# Reading a minibinder's interface with a DNA polymerase

The target is a DNA polymerase, or possibly one domain of it.

Target sequence: MSNRAQRVLDALMDYDADNRFDYPILTIIKFFDNKNITSVDIDYDNLTVNEEKQVIQAFLEFAY

Starting minibinder: SVAEAMAEFERLHERVDELLRQPRRIIKKLRAPGVGKKERKRLKKEKKKTEKEMNALHPKFQKVFKIIHPGQQPAGRQQDQLEKELGLNQ

Predicted starting complex, target first:
Amino acid sequence: MSNRAQRVLDALMDYDADNRFDYPILTIIKFFDNKNITSVDIDYDNLTVNEEKQVIQAFLEFAY
Amino acid sequence: SVAEAMAEFERLHERVDELLRQPRRIIKKLRAPGVGKKERKRLKKEKKKTEKEMNALHPKFQKVFKIIHPGQQPAGRQQDQLEKELGLNQ
């Protein structure tokens, strides 16, 4: 996993821990709202399709 | 079977990836200068529909992971609440 993808995953996991949404899909939905990803917005915009898949897969496998 | 559940996970994961691309395109359009109120309302409605569809995948993920990882307790929600009530956080 690239450093950029790792930063996005770390932010997503911190967001999940800070907000305690009812289930992990909701965390993903809320995180990728533009208000909730400003700390990693550039990194997210620069993710390749494969990097995005890696981030989402890792979060889902962790959180479920 | 586990093999069937793993195949279903891959289908669900691909669906989440497809659905996430729509909100990204919509957010970029909403950020563009010159977006009027009518187009903004339409884009927000489309984004909400996509989020609802993605949210509906939750019970399917839950079912699949119970098969792949039997006996694994779900991370967190109930356990975190109990820890908070008992003061067991660090």

All structures and binding effects described here are predicted by computation, not measured at the bench.

## 1. Glycine at position 80

Glycine in place of Asp80, in the binder's third helix, is predicted to be neutral. Aspartate forms a salt bridge with the target's Arg20, while glycine makes no lasting contact, so that bridge appears dispensable. The starting design remains the parent sequence, the best so far and the basis for the next variant.

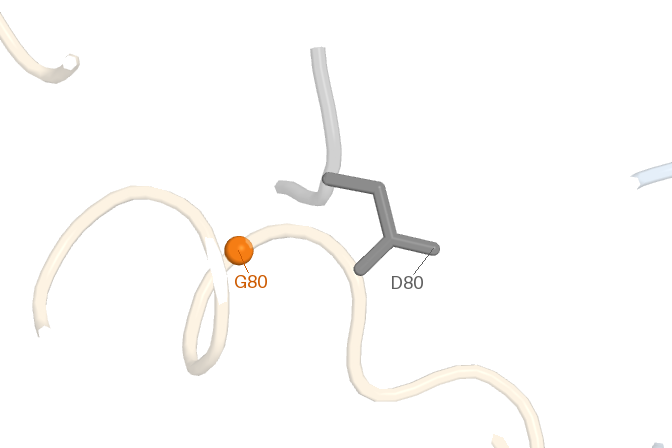
Glycine (orange) in place of Asp80 (gray, from the old binder overlaid on the new pose), with no target residue (blue in other close-ups) near enough to draw. The close-ups each come from a single predicted structure, whose polar contacts are dashed; the text follows the consensus of the predictions, so the two can differ.

## 2. Lysine at position 24

Lysine in place of Arg24, in the first helix, is expected to make little difference. Like arginine, it rests against the target's Tyr44 and pairs with Glu52, but the hydrogen bonds to the backbone of Tyr44 and Asp45 disappear. A long, positively charged side chain may be enough here.

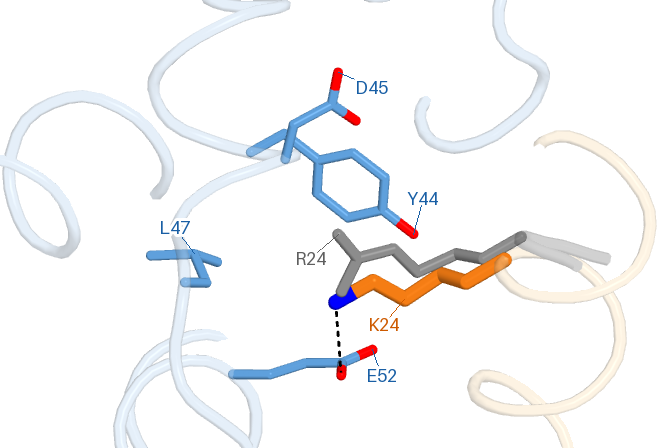
Lysine in place of Arg24, beside target Tyr44, Asp45, Leu47 and Glu52.

## 3. Tryptophan at position 55

Tryptophan in place of Asn55, in the second helix, is predicted to impair binding severely. Asparagine hydrogen-bonds to the target's Tyr23, whereas this variant cannot be placed reliably on the target. Perhaps the large, rigid indole does not fit, though there are no trustworthy contacts to confirm it.

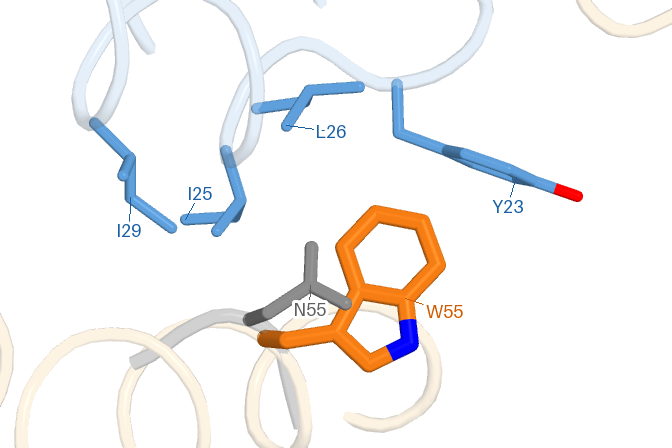
Tryptophan in place of Asn55, with target Tyr23, Ile25, Leu26 and Ile29.

## 4. Threonine at position 55

With threonine in place of Asn55, predicted binding is about the same. The hydrogen bond to the target's Tyr23 gives way to packing against that residue, and the binder's Phe9 picks up target Leu60. The hydrogen bond seems replaceable.

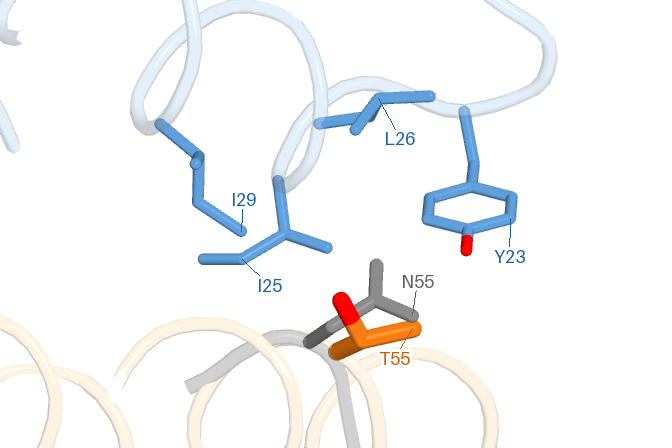
Threonine in place of Asn55, near target Tyr23, Ile25, Leu26 and Ile29.

## 5. Aspartate at position 55

Aspartate in place of Asn55 is predicted to be neutral. Nearly identical to asparagine in shape, it keeps the hydrogen bond to the target's Tyr23 and also leans against it. The negative charge brings no evident benefit or cost.

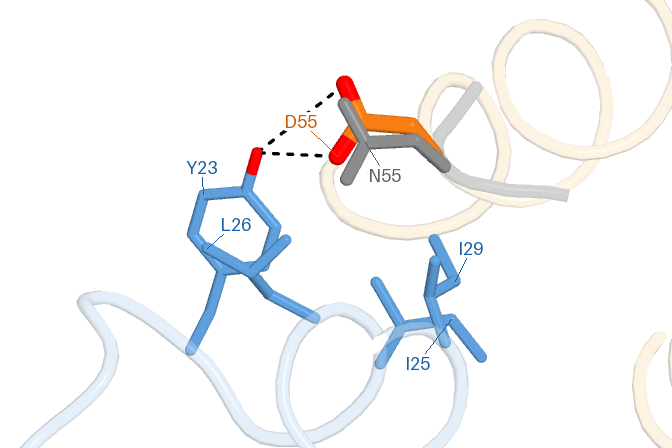
Aspartate in place of Asn55, alongside target Tyr23, Ile25, Leu26 and Ile29.

## 6. Methionine at position 21

Methionine in place of Arg21, in the first helix, is expected neither to help nor to hurt. It removes a positive charge from beside the target's Lys53 and adds a nonpolar contact with Val49. That sounds favorable, but other contacts shift too, with binder His13 no longer packing against target Lys53, and the effects may cancel.

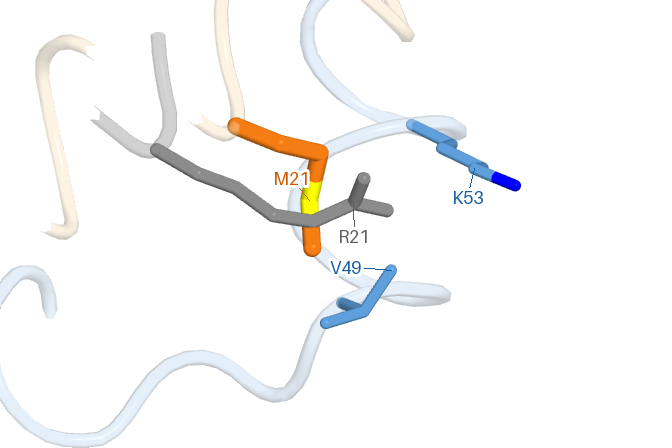
Methionine in place of Arg21, with target Val49 and Lys53.

## 7. Lysine at position 77

Lysine in place of Arg77, in the third helix, leaves predicted binding essentially unchanged. Arginine forms a salt bridge with the target's Asp16 and a hydrogen bond to the backbone of Phe21. Lysine holds neither despite its matching charge, suggesting that these links contribute little in this setting.

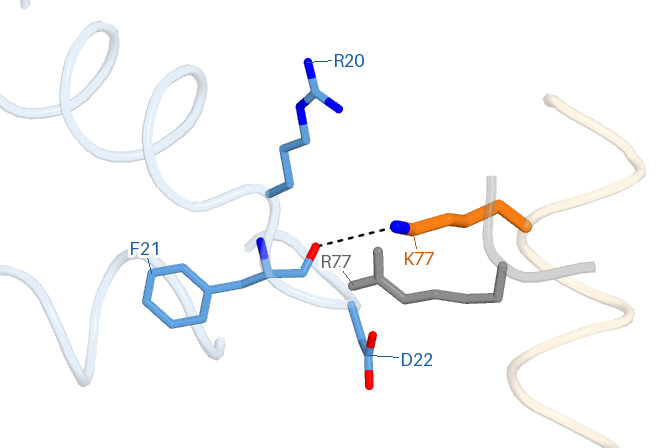
Lysine in place of Arg77, with the old binder overlaid, near target Arg20, Phe21 and Asp22.

## 8. Methionine at position 55

Methionine in place of Asn55 is predicted to have little effect. It trades the hydrogen bond for packing against the target's Tyr23, Leu26 and Ile29. Its flexible chain may settle where tryptophan cannot, but the broader contact brings no clear gain. The parent sequence is still the starting design.

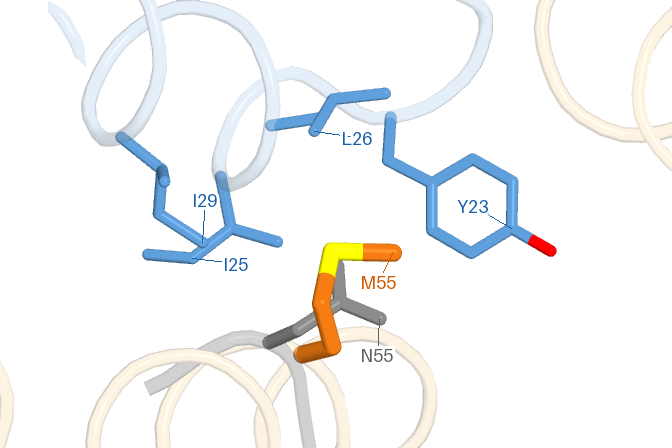
Methionine in place of Asn55, among target Tyr23, Ile25, Leu26 and Ile29.

## 9. Tyrosine at position 80

Tyrosine in place of Asp80 is predicted to improve binding. The salt bridge to the target's Arg20 goes, and the new side chain lies against Met13, Asp14, Ala17 and Phe62 while hydrogen-bonding to Asp14. An aromatic ring with a polar tip suits such a mixed patch.

Among the shifts elsewhere, binder Met54 gains target Ile25 and binder Asn55 loses its hydrogen bond. Since simply removing aspartate with glycine is neutral, the benefit probably comes from what tyrosine adds. Tyr80 joins the parent sequence.

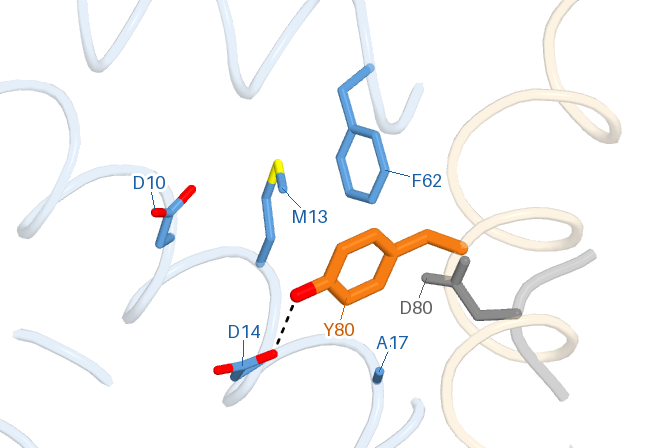
Tyrosine in place of Asp80, with the old binder overlaid, beside target Asp10, Met13, Asp14, Ala17 and Phe62.

## 10. Leucine at position 81

Next door, leucine in place of Gln81 is predicted to be neutral. Both side chains touch the target's Ala17 and Arg20, so the more hydrophobic residue finds no new partner. Glutamine stays.

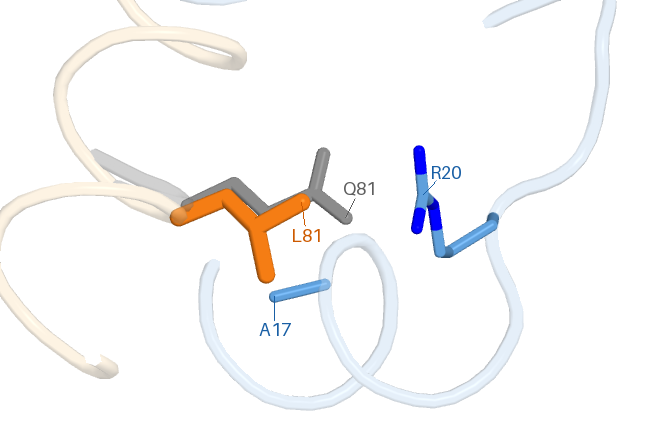
Leucine in place of Gln81, with target Ala17 and Arg20.

## 11. Phenylalanine at position 58

Phenylalanine in place of His58, in the second helix, is expected to hurt badly. Histidine sits against the target's Tyr23 and Tyr64 and hydrogen-bonds to the latter. The variant has no dependable modelled binding arrangement. Phenylalanine is larger and lacks ring nitrogens, so crowding or the missing hydrogen bond could be responsible.

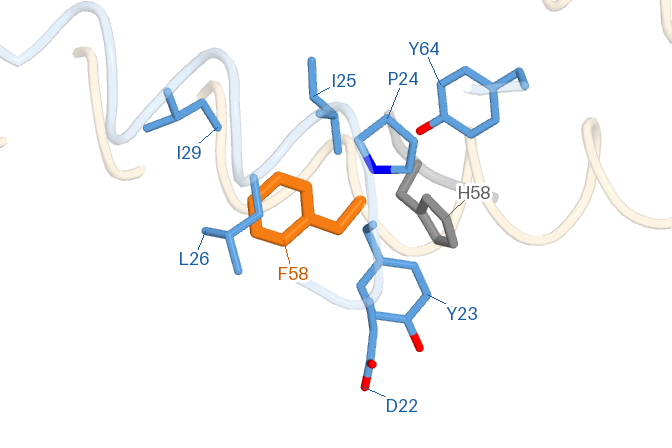
Phenylalanine in place of His58, with target Asp22, Tyr23, Pro24, Ile25, Leu26, Ile29 and Tyr64.

## 12. Arginine at position 84

Little change is predicted for arginine in place of Lys84, in the third helix. It preserves the salt bridges to the target's Asp14 and Asp18, adding packing against Asp14 and Ala17 and a hydrogen bond to the Asp14 backbone. Meanwhile, binder Arg24 loses a bridge to target Asp45. Either positive side chain seems adequate.

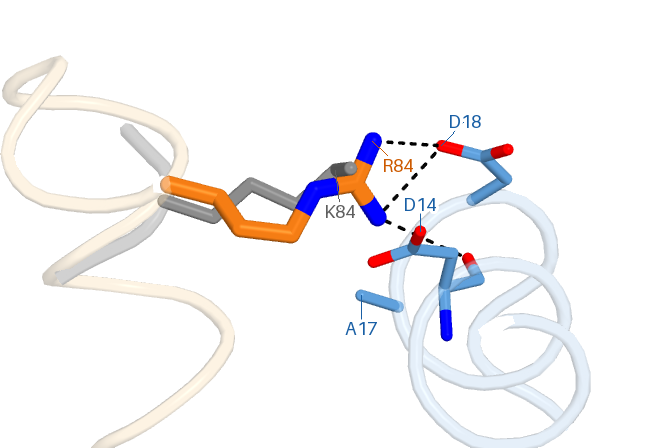
Arginine in place of Lys84, near target Asp14, Ala17 and Asp18.

## 13. Tyrosine at position 20

Tyrosine in place of Leu20, in the first helix, is predicted to be neutral. Leucine nestles against the target's Ile28, Phe32 and Ile56. Tyrosine keeps Ile28 and Phe32 but exchanges Ile56 for Tyr44 and Glu52. The site apparently accepts a ring without rewarding it.

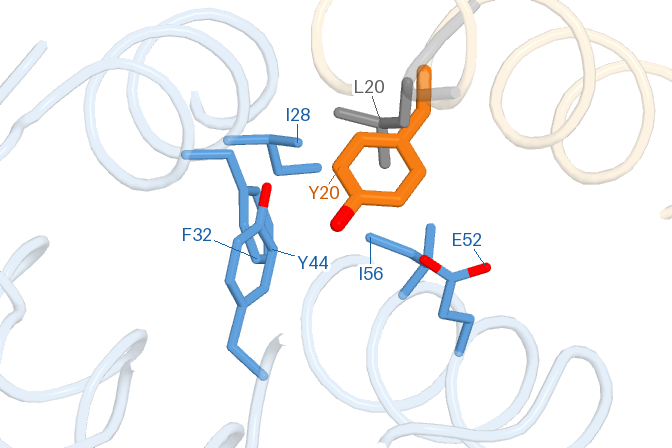
Tyrosine in place of Leu20, among target Ile28, Phe32, Tyr44, Glu52 and Ile56.

## 14. Aspartate at position 85

Aspartate in place of Glu85, in the third helix, is expected to leave binding much as it is. The shorter acid still reaches the target's Arg20, and binder Gln81 gains a hydrogen bond to the backbone of target Ala17. The salt bridge seems to tolerate either length.

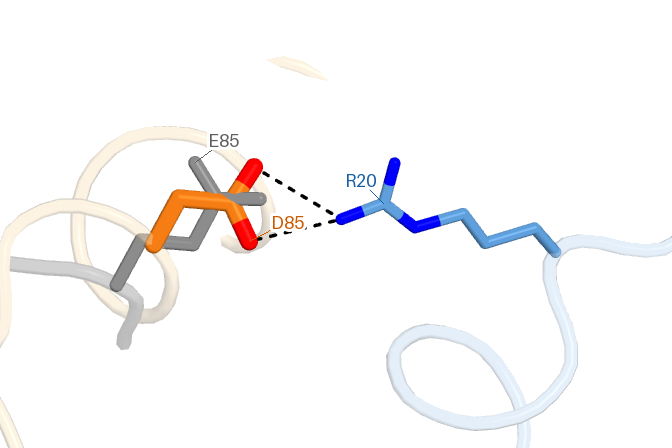
Aspartate in place of Glu85, beside target Arg20.

## 15. Valine at position 54

Valine in place of Met54, in the second helix, is predicted to be deleterious. Both residues contact the target's Ile25 and Ile29. Binder Arg24 loses its bridge to target Asp45, but that also happens in the neutral variant 12, so the contacts do not readily explain the result. Short, branched valine may fill the space less well or suit the helix poorly. Methionine stays.

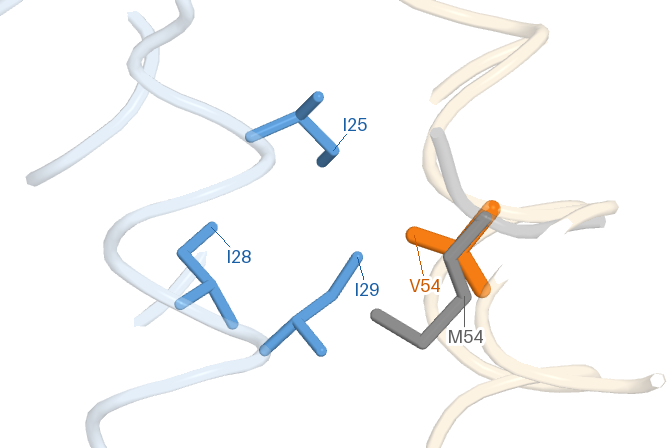
Valine in place of Met54, with target Ile25, Ile28 and Ile29.

## 16. Phenylalanine at position 73

Phenylalanine in place of Gln73, in a binder loop, is predicted to be neutral. Neither residue stays in touch with the target, so the ring presumably has no target surface to bury itself against.

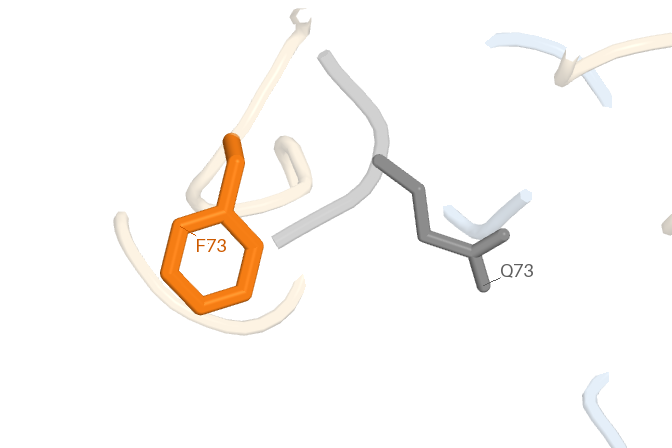
Phenylalanine in place of Gln73, with the old binder overlaid and no target residue close enough to show.

## 17. Leucine at position 17

Leucine in place of Asp17, in the first helix, is expected to help. Aspartate puts a negative charge near the target's Glu52, which is also negative. Leucine instead fits against Glu52, Lys53 and Ile56, whose side chains all offer some hydrocarbon surface. Relief of repulsion and better packing probably both contribute, though this variant cannot separate them. The parent sequence now carries Leu17 and Tyr80.

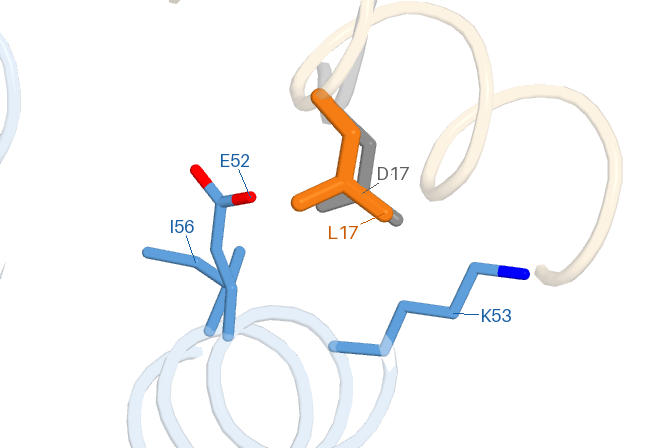
Leucine in place of Asp17, beside target Glu52, Lys53 and Ile56.

## 18. Leucine at position 23

Leucine in place of Pro23, within the first helix, is predicted to improve binding greatly. Proline has no persistent target contact, while leucine reaches the target's hydrophobic Ile29. Farther along, binder Arg24 gains a salt bridge to target Asp41, and binder Ile27 and Arg31 engage target Asp33, through packing and a hydrogen bond to its backbone respectively. Some packing on target Ile25 and Leu60 is lost.

Proline cannot donate the backbone hydrogen bond that a helix relies on, so the mutation may both add a nonpolar contact and seat this stretch of helix better. Leu23 is carried forward.

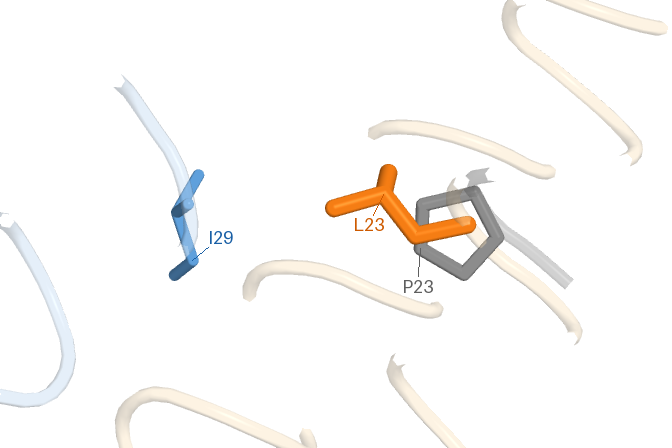
Leucine in place of Pro23, next to target Ile29.

## 19. Leucine at position 16

Leucine in place of Val16, also in the first helix, is predicted to be neutral. Valine only grazes the target's Ile25, Ile56 and Leu60, and the longer leucine makes fuller contact with Ile25 and Leu60. The contacts leave the lack of gain unexplained, and valine is retained.

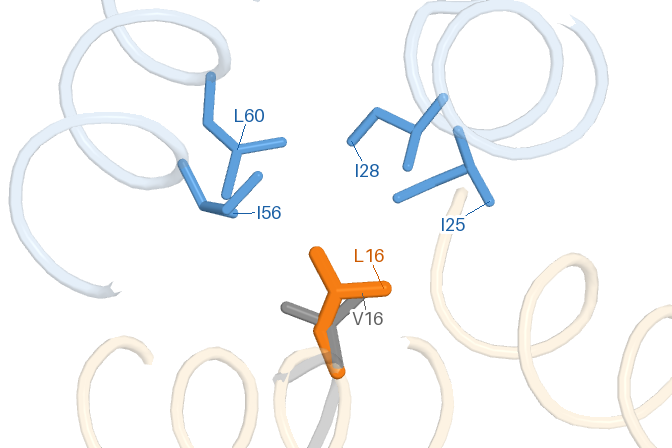
Leucine in place of Val16, with target Ile25, Ile28, Ile56 and Leu60.

## What the predictions favor for this target

The best design is variant 18, which combines leucine in place of Asp17, leucine in place of Pro23 and tyrosine in place of Asp80. It is predicted to bind far better than the start, with a confidently modelled interface.

Final sequence: SVAEAMAEFERLHERVLELLRQLRRIIKKLRAPGVGKKERKRLKKEKKKTEKEMNALHPKFQKVFKIIHPGQQPAGRQQYQLEKELGLNQ

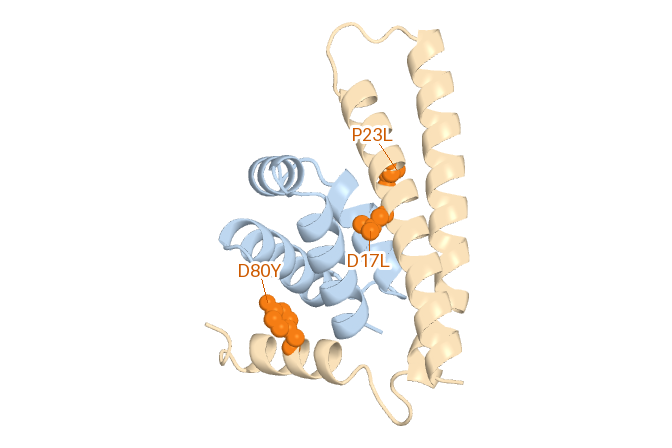
The final complex, with the target pale blue, the binder pale orange and the changed side chains Leu17, Leu23 and Tyr80 as orange spheres.

Along the binder's first helix, the predictions favor nonpolar side chains at positions 17 and 23, facing the target's Ile56 and Ile29. Between them, position 20 accepts leucine or tyrosine against target Ile28 and Phe32. The binder's positive Arg21, Arg24 and Lys28 complement the target's acidic Asp41, Asp45 and Glu52.

On the second helix, they favor the long, nonpolar Met54 beside target Ile29 and the hydrogen-bonding ring of His58 against target Tyr23 and Tyr64. Position 55 tolerates small or flexible residues. The binder's Phe61 and Phe65 also cover target Leu60 and Tyr64, although no variant tests them.

On the third helix, they favor tyrosine at position 80, where it can both pack and hydrogen-bond around target Met13, Asp14 and Phe62. Swaps that preserve charge at binder positions 77, 84 and 85 change little.

The choices to avoid are aspartate at 17, proline at 23, valine at 54, tryptophan at 55 and phenylalanine at 58. Extra contacts alone often leave predicted binding unchanged. The gains come where a side chain that packs well replaces one that appears to repel the target, strain a helix or contribute little.